Sequence changes in a minibinder against ribosomal protein bL21

The target is large ribosomal subunit protein bL21, from Bacteria candidate phyla.

Target sequence: MSKYAIIETGGKQYRVEEGQPVITERLPDSQAGSKVAFDRVLVIGAEGKTKIGQPYVKGAKVSGTVAAEFKGEKIKVFKYKRKTRQARRRGHRQIYTKTLIQEIRG

Starting minibinder sequence: ELKEYTLKQFVDLVRKGKGKVSPELRKSIRAIRNLYRELKEKGEISKLLPPDVTEEDLEVFEKYEDQ

Predicted complex (target, then binder):
Amino acid sequence: MSKYAIIETGGKQYRVEEGQPVITERLPDSQAGSKVAFDRVLVIGAEGKTKIGQPYVKGAKVSGTVAAEFKGEKIKVFKYKRKTRQARRRGHRQIYTKTLIQEIRG
Amino acid sequence: ELKEYTLKQFVDLVRKGKGKVSPELRKSIRAIRNLYRELKEKGEISKLLPPDVTEEDLEVFEKYEDQ
């Protein structure tokens, strides 16, 4: 039985569990092998104990190691406007970071 | 003043039916609602609940919408 948490990064919320990966939007200044920490923790739960912050649980921290960066599926962008040469068909692919969560402390 | 809530306390706070919720609490409500939905999809909701909170208690977060 492992701890879980809900963290906030990049304006989005993610559920993480000790020993499990999480996929987020790109983490700035990180690459495979980087140690990372998340201190914006909204919720921590373990074996019948749950803490909910206002909005963050003080003293909480989630740590892990970046496993990979990768590009996601292309986002189709459709703008129905007068035809221009700026109507590009190049897909935009979001970059994501896969992080292996090592410890949830709180 | 409490800086954090137990899940039971948070259920009770939301259940009182307050019409206004601070922006900070809205983040926490969204977090718990998303957690509840994900755990329900996995059939794991009961494994992670404290003994004093039931799955029915967590439905308060689904019904609580910003209007």
């Amino acid at each position: 039985m492992s701890k879980y948490a809900i963290i906030e990064t990049g304006g989005k919320q993610y559920r993480v569990e000790e020993g499990q990966p999480v996929i987020t939007e790109r983490l700035p200044d990180s690459q495979a092998g980087s140690k990372v920490a998340f201190d914006r923790v909204l919720v921590i739960g373990a074996e019948g104990k749950t803490k909910i912050g206002q909005p963050y649980v003080k003293g909480a921290k989630v740590s892990g190691t970046v496993a990979a960066e990768f590009k996601g599926e292309k986002i189709k962008v459709f703008k129905y406007k007068r035809k221009t040469r700026q109507a590009r068909r190049r897909g935009h692919r979001q970059i994501y970071t896969k992080t292996l969560i090592q410890e949830i402390r709180g | 003043e409490l800086k954090e809530y137990t899940l039971k306390q948070f259920v009770d706070l939301v259940r009182k039916g307050k019409g206004k919720v601070s922006p900070e609490l809205r983040k926490s409500i969204r977090a718990i609602r998303n957690l509840y939905r994900e755990l329900k999809e996995k059939g794991e909701i009961s494994k992670l609940l404290p003994p004093d909170v039931t799955e029915e208690d967590l439905e308060v977060f689904e019904k609580y919408e910003d209007q």

Every structure and binding change described here comes from a model's prediction for each variant, and none is measured.

Trial 1 changes binder serine 28 to asparagine, in helix 2, and is expected to enhance affinity. The serine hydrogen-bonds to the backbone of target Gly53. Asparagine keeps that bond, reaches the backbones of target Leu42 and Pro55, and packs against Ile52 and Pro55. Its longer amide can both donate and accept hydrogen bonds, which probably suits this exposed backbone well enough to outweigh losses elsewhere, including the salt bridge from binder Glu4 to target Lys51. This variant becomes the baseline, the design on which further changes are made.

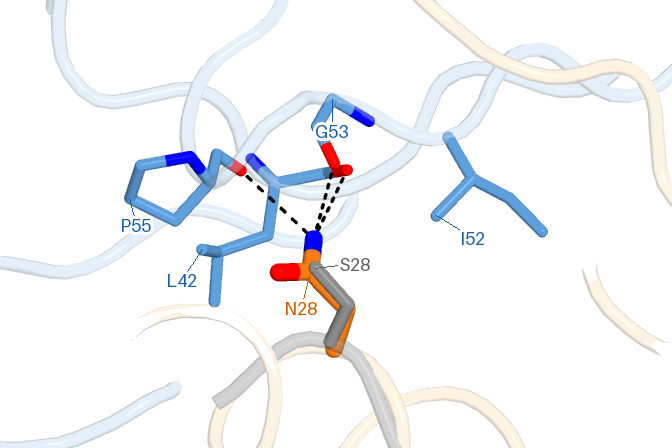
Serine 28 to asparagine, with the old side chain in gray, the new one in orange, and target Leu42, Ile52, Gly53 and Pro55 in blue. The close-ups each come from a single predicted structure, whose polar contacts are dashed; the discussion ignores those that don't recur across predictions.

Trial 2, leucine 25 to phenylalanine in helix 2, scores below the baseline. Either side chain rests against target Gln54, so the ring finds no new partner, while neighboring binder Glu24 loses its packing with target Pro55. The extra bulk may disturb the fit against this target loop. Leucine stays.

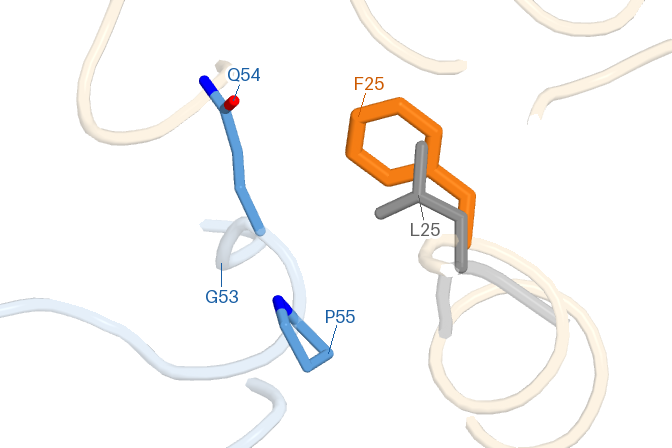
Leucine 25 to phenylalanine, beside target Gly53, Gln54 and Pro55.

Trial 3 changes threonine 6 to methionine, just before helix 1, and is predicted to diminish binding sharply. The threonine only grazes target Thr50 and Ile52, yet the variant cannot be placed on the target with confidence. Such light contacts do not explain the loss. Threonine often caps the start of a helix, so a role in the binder's own shape is possible. The change is dropped.

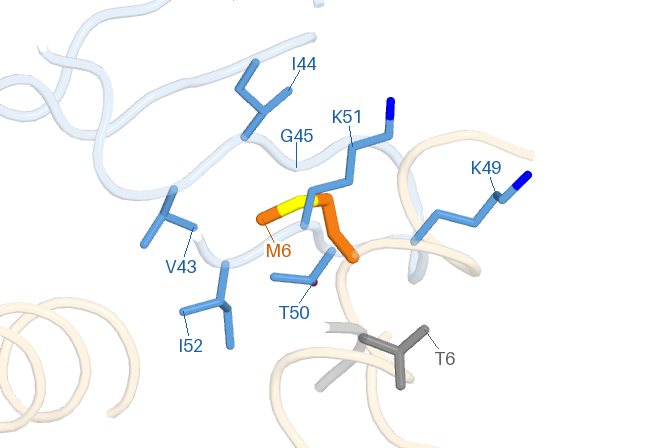
Threonine 6 to methionine, overlaid on the baseline pose near target Val43, Thr50, Lys51 and Ile52.

Trial 4 combines tyrosine 5 to arginine, in the opening loop, with leucine 35 to phenylalanine, in helix 2, and ranks lower. Arginine preserves the backbone hydrogen bond with target Ile52 and the hydrogen bond to target Gln54, but gives up the ring's packing against Gln54. Phenylalanine meets the same target residues as leucine: Tyr4, Ile6 and Arg15. Elsewhere, binder Leu7 gains contact with target Thr50, and binder Ile32 loses target Val43. Either change could be responsible, and neither is kept.

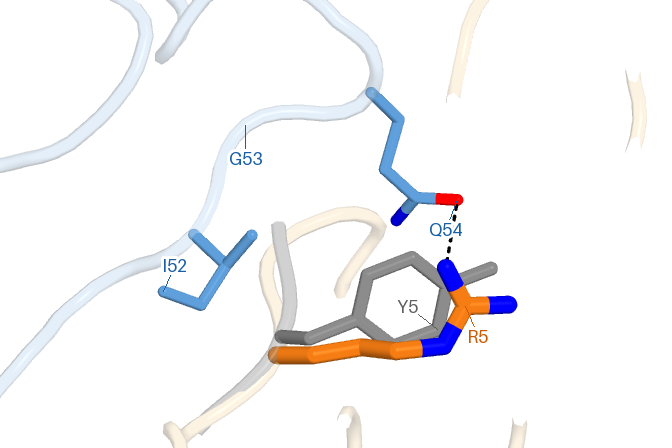
Tyrosine 5 to arginine, with target Ile52, Gly53 and Gln54.

In trial 5, lysine 27 to tryptophan in helix 2 is expected to reduce affinity. The lysine forms a salt bridge with target Glu8 and a hydrogen bond to target Tyr56. Tryptophan lies against target Glu8, Gln13 and Leu42 and retains the bond from its backbone to Gln13, but loses the lysine's polar side-chain interactions. Added surface seems a poor exchange for a positive charge beside an acidic residue, and Lys27 remains.

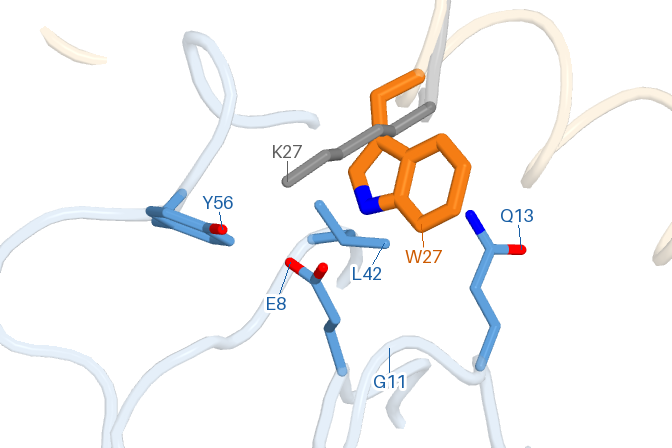
Lysine 27 to tryptophan, among target Glu8, Gln13, Leu42 and Tyr56.

Trial 6, tyrosine 5 to glutamine alone, is predicted to be deleterious. Like tyrosine, glutamine pairs its backbone with target Ile52 and both hydrogen-bonds to and packs against target Gln54. The one new feature is that binder Lys47 sits near the similarly charged target Arg15. The contacts offer no clear explanation, and the baseline keeps its tyrosine.

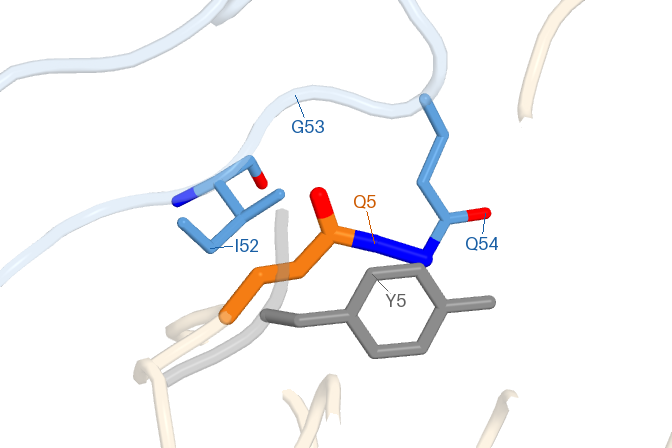
Tyrosine 5 to glutamine, next to target Ile52, Gly53 and Gln54.

Trial 7 changes phenylalanine 10 to methionine, in helix 1, and scores far below the baseline. The ring sits against target Ile52, and with methionine there is no reliable predicted arrangement of the complex. Both residues are hydrophobic, so greasiness alone appears insufficient. The rigid shape of phenylalanine may support this contact or the binder's own core. Phe10 is retained.

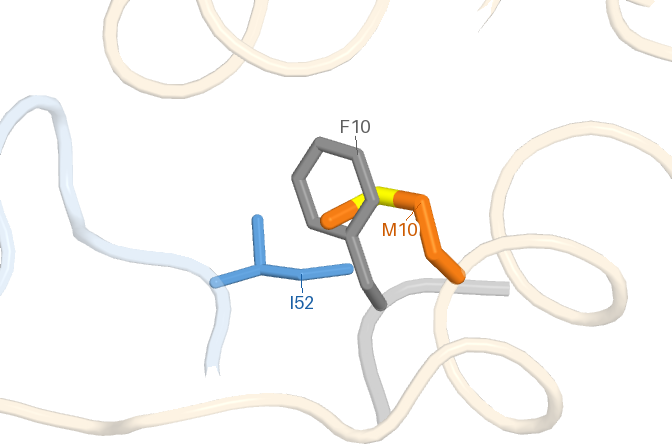
Phenylalanine 10 to methionine, with target Ile52.

Trial 8, glutamate 24 to tryptophan in helix 2, ranks lower and is set aside. Old and new side chains both lean on target Pro55, and binder Leu7 even gains packing with target Ile52. Aromatic rings often stack well on proline, but no benefit is predicted here, and the contacts leave the decline unexplained.

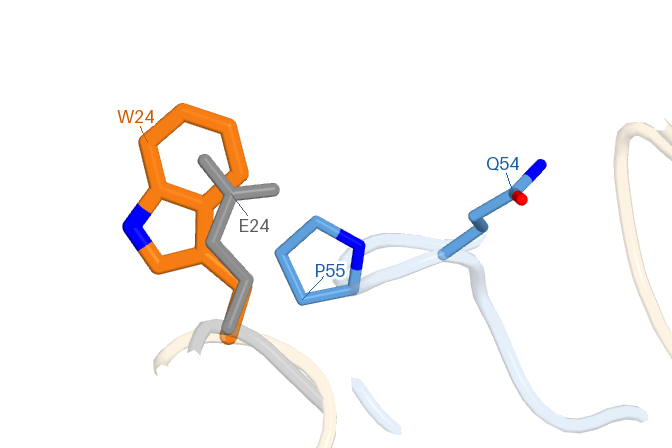
Glutamate 24 to tryptophan, beside target Gln54 and Pro55.

Trial 9 pairs tyrosine 5 to phenylalanine with asparagine 28 to tyrosine, and is expected to reduce affinity greatly. The binder's placement becomes too uncertain to read new contacts. Position 5 loses its hydroxyl, a possible source of the hydrogen bond to target Gln54. Position 28 loses the compact amide that bonds to the backbones of target Leu42, Gly53 and Pro55. A large ring could plausibly crowd that site, but the two effects are not separated. Both changes are discarded.

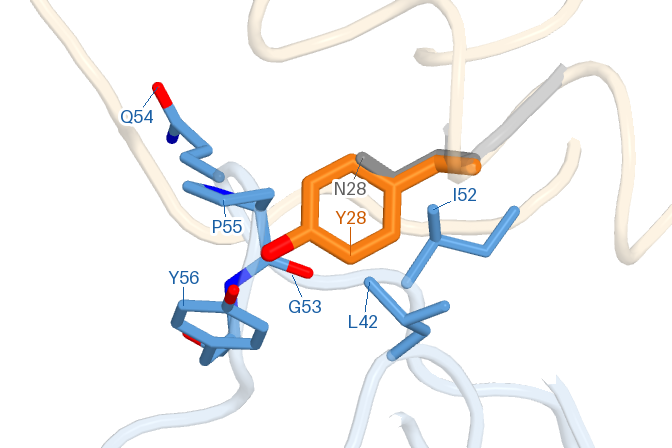
Asparagine 28 to tyrosine, overlaid on the baseline pose among target Leu42, Ile52, Gly53 and Pro55.

Trial 10 pairs leucine 39 to phenylalanine, in helix 2, with proline 50 to threonine, in the loop after helix 3, and is predicted to boost binding. Binder Leu39 only brushes target Arg15, whereas phenylalanine packs against both Arg15 and Tyr4. Binder Pro50 hardly reaches target Gly48, whereas threonine settles against Gly48 and Lys49. Binder Leu7 also gains a backbone-to-backbone hydrogen bond with the target's Thr50, and packs against that residue and Ile52. The ring may suit the flat faces of tyrosine and arginine, and removing proline may let the loop adjust, though the credit cannot be divided. Both changes enter the baseline.

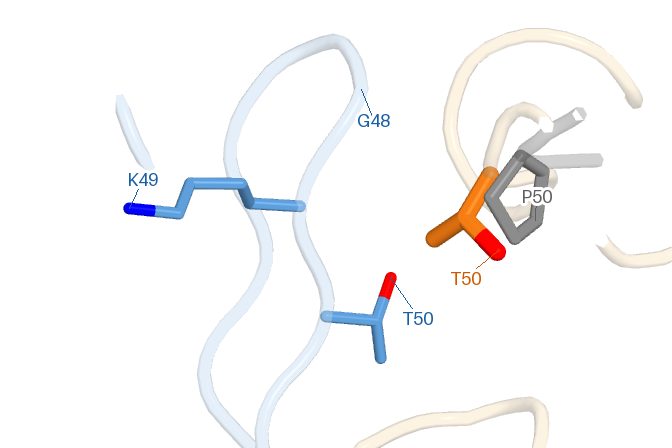
Binder proline 50 to threonine, with target Gly48, Lys49 and Thr50.

Trial 11 changes lysine 47 to arginine, in helix 3, and scores above the baseline. The lysine hydrogen-bonds through its backbone to target Tyr4. Arginine keeps this bond, packs against Tyr4 and forms a salt bridge with target Glu17. Its long side chain and flat, charged tip appear to gain enough to offset both the nearby positive charge of target Arg15 and the loss of binder Leu7's backbone bond to target Thr50. Arg47 is carried forward.

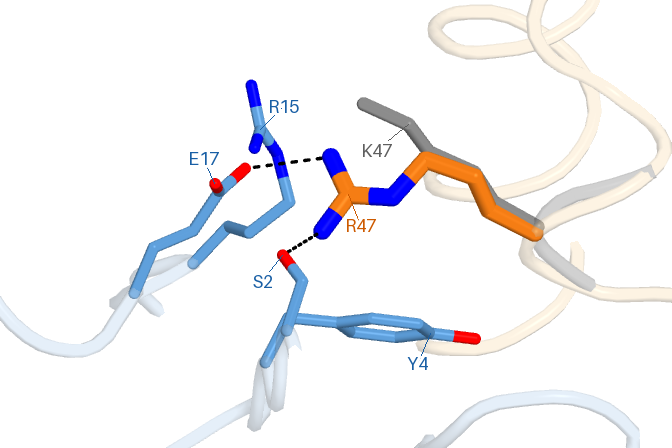
Lysine 47 to arginine, among target Ser2, Tyr4, Arg15 and Glu17.

Trial 12 combines glutamate 24 to alanine with arginine 47 to lysine, and ranks lower. Alanine still touches target Pro55, but lysine only skims target Tyr4 and Glu17, without the salt bridge. Binder Leu7 regains its backbone bond, while binder Leu35, Leu48 and Thr50 lose contacts with target Ile6, Thr50 and Lys49, respectively. The previous trial suggests that losing arginine contributes, and the effect of alanine remains unknown. The baseline stands.

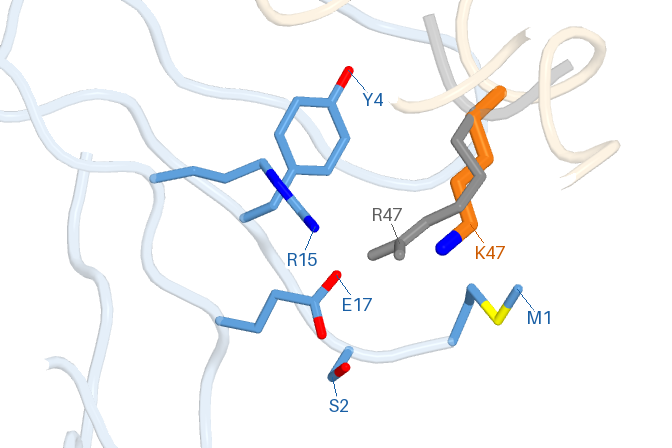
Arginine 47 to lysine, near target Tyr4, Arg15 and Glu17.

In trial 13, arginine 47 to methionine is predicted to be strongly deleterious. Methionine keeps the backbone bond and packing with target Tyr4 and adds contact with target Met1. It removes the like-charge pairing with target Arg15, but also the salt bridge to Glu17, and binder Leu7 loses its packing with target Thr50. Taken with the lysine results, this suggests that positive charge matters here and that arginine presents it best. Arginine stays.

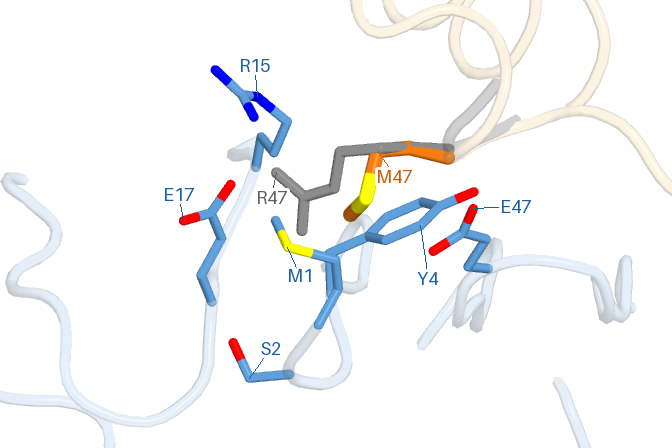
Arginine 47 to methionine, with target Met1, Tyr4, Arg15 and Glu17.

Trial 14 changes glutamate 4 to isoleucine and tyrosine 5 to tryptophan, both in the opening loop, and is predicted to diminish binding. Isoleucine keeps the contact with target Lys51 and adds Val57. Tryptophan holds the backbone bond to target Ile52 and extends its packing from Gln54 to Ile52 and Gly53. The added contacts do not account for the outcome. Losing a negative charge near target Lys51 might matter, but neither change is tested alone, and neither is adopted.

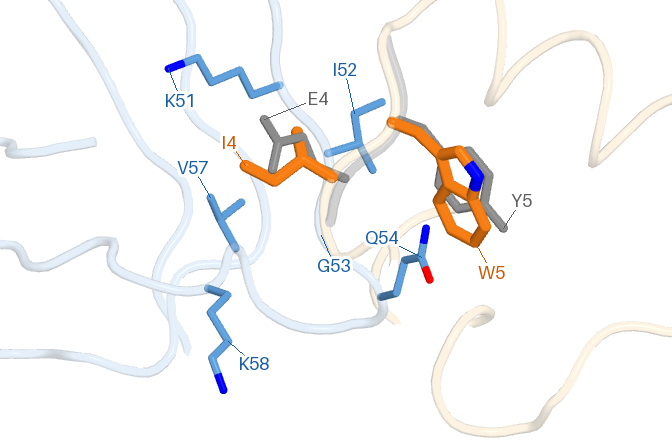
Tyrosine 5 to tryptophan and glutamate 4 to isoleucine, along target Lys51, Ile52, Gly53, Gln54 and Val57.

Trial 15, phenylalanine 10 to tyrosine in helix 1 with leucine 48 to isoleucine in helix 3, ranks far lower. Tyrosine still packs against target Ile52 and adds a hydrogen bond to the backbone of Gly53, while isoleucine keeps the bond from its backbone to target Thr50. Surrounding contacts shift: target Gln54 gains hydrogen bonds with binder Lys3 and Tyr5 but loses the bond with Leu2, target Pro55 trades binder Glu24 for Lys27, and binder Leu7 leaves target Thr50. A buried hydroxyl can be costly, and beta-branched isoleucine suits helices less well than leucine, so either change might be at fault. Both are dropped.

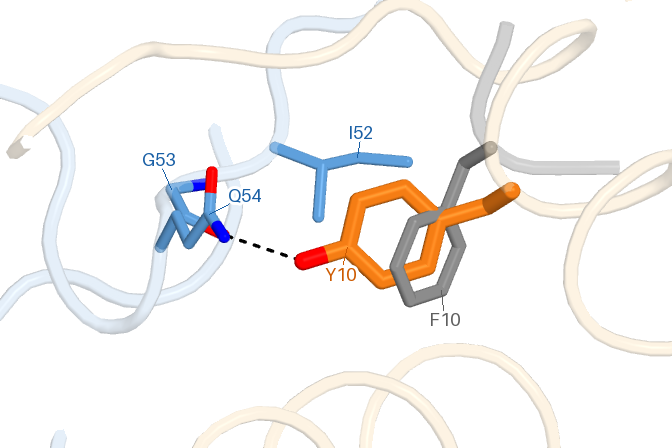
Phenylalanine 10 to tyrosine, beside target Ile52, Gly53 and Gln54.

Trial 16 changes alanine 31 to histidine, in helix 2, and is expected to reduce affinity severely. Alanine's methyl group sits against target Ile6, and the histidine variant yields no dependable bound structure. The helix probably lies too close to the target's strands here to admit a larger, polar ring. Alanine is kept.

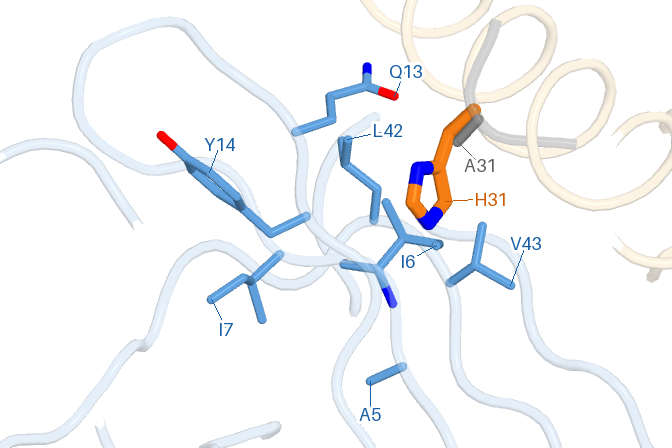
Alanine 31 to histidine, overlaid on the baseline pose near target Ile6, Gln13, Leu42 and Val43.

The best design overall is the one from trial 11, which ranks far higher than the start and has a confidently predicted interface. It carries serine 28 to asparagine, leucine 39 to phenylalanine, lysine 47 to arginine and proline 50 to threonine.

Final sequence: ELKEYTLKQFVDLVRKGKGKVSPELRKNIRAIRNLYREFKEKGEISRLLTPDVTEEDLEVFEKYEDQ

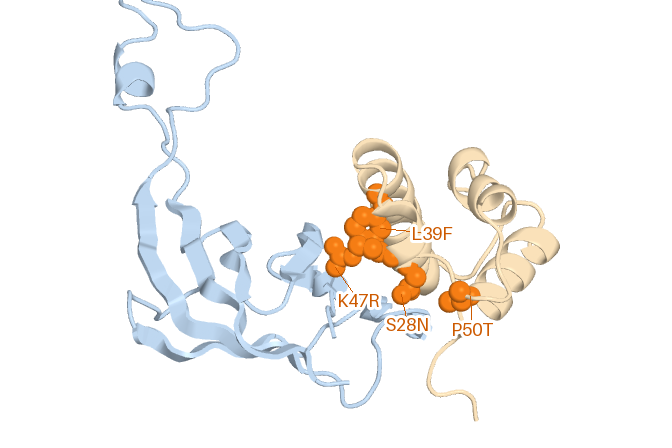
The final complex, with the target in pale blue, the binder in pale orange and the side chains that differ from the start as orange spheres.

Against this target, the predictions favor a binder whose helix 2 fits closely over the strands and the adjoining loop. Along that helix they favor a positive Lys27 for target Glu8, a compact amide at position 28 for the backbone of target Leu42, Gly53 and Pro55, and a small Ala31 over target Ile6. Binder Ile32 and Leu35 supply hydrophobic packing, though neither is varied alone. Around target Ile52, the preference is for phenylalanine at binder position 10, tyrosine at 5 with its backbone paired to the strand, and threonine at 6 despite its light contact. At the patch formed by target Tyr4, Arg15 and Glu17, arginine at binder position 47 is favored, apparently for combining packing with a salt bridge. Binder Phe39 on that patch and Thr50 against target Gly48 and Lys49 are supported as a pair.

The predictions argue against extra bulk at binder positions 24, 25 and 31, against removing the positive charge at 27 or 47, and against methionine at 6 or 10. A large ring at 28 and a hydroxyl at 10 are also suspect, though each appears only alongside another change. Added contact alone is a poor guide to predicted binding here, and the favored side chains are those that match the local space, charge and hydrogen-bonding partners.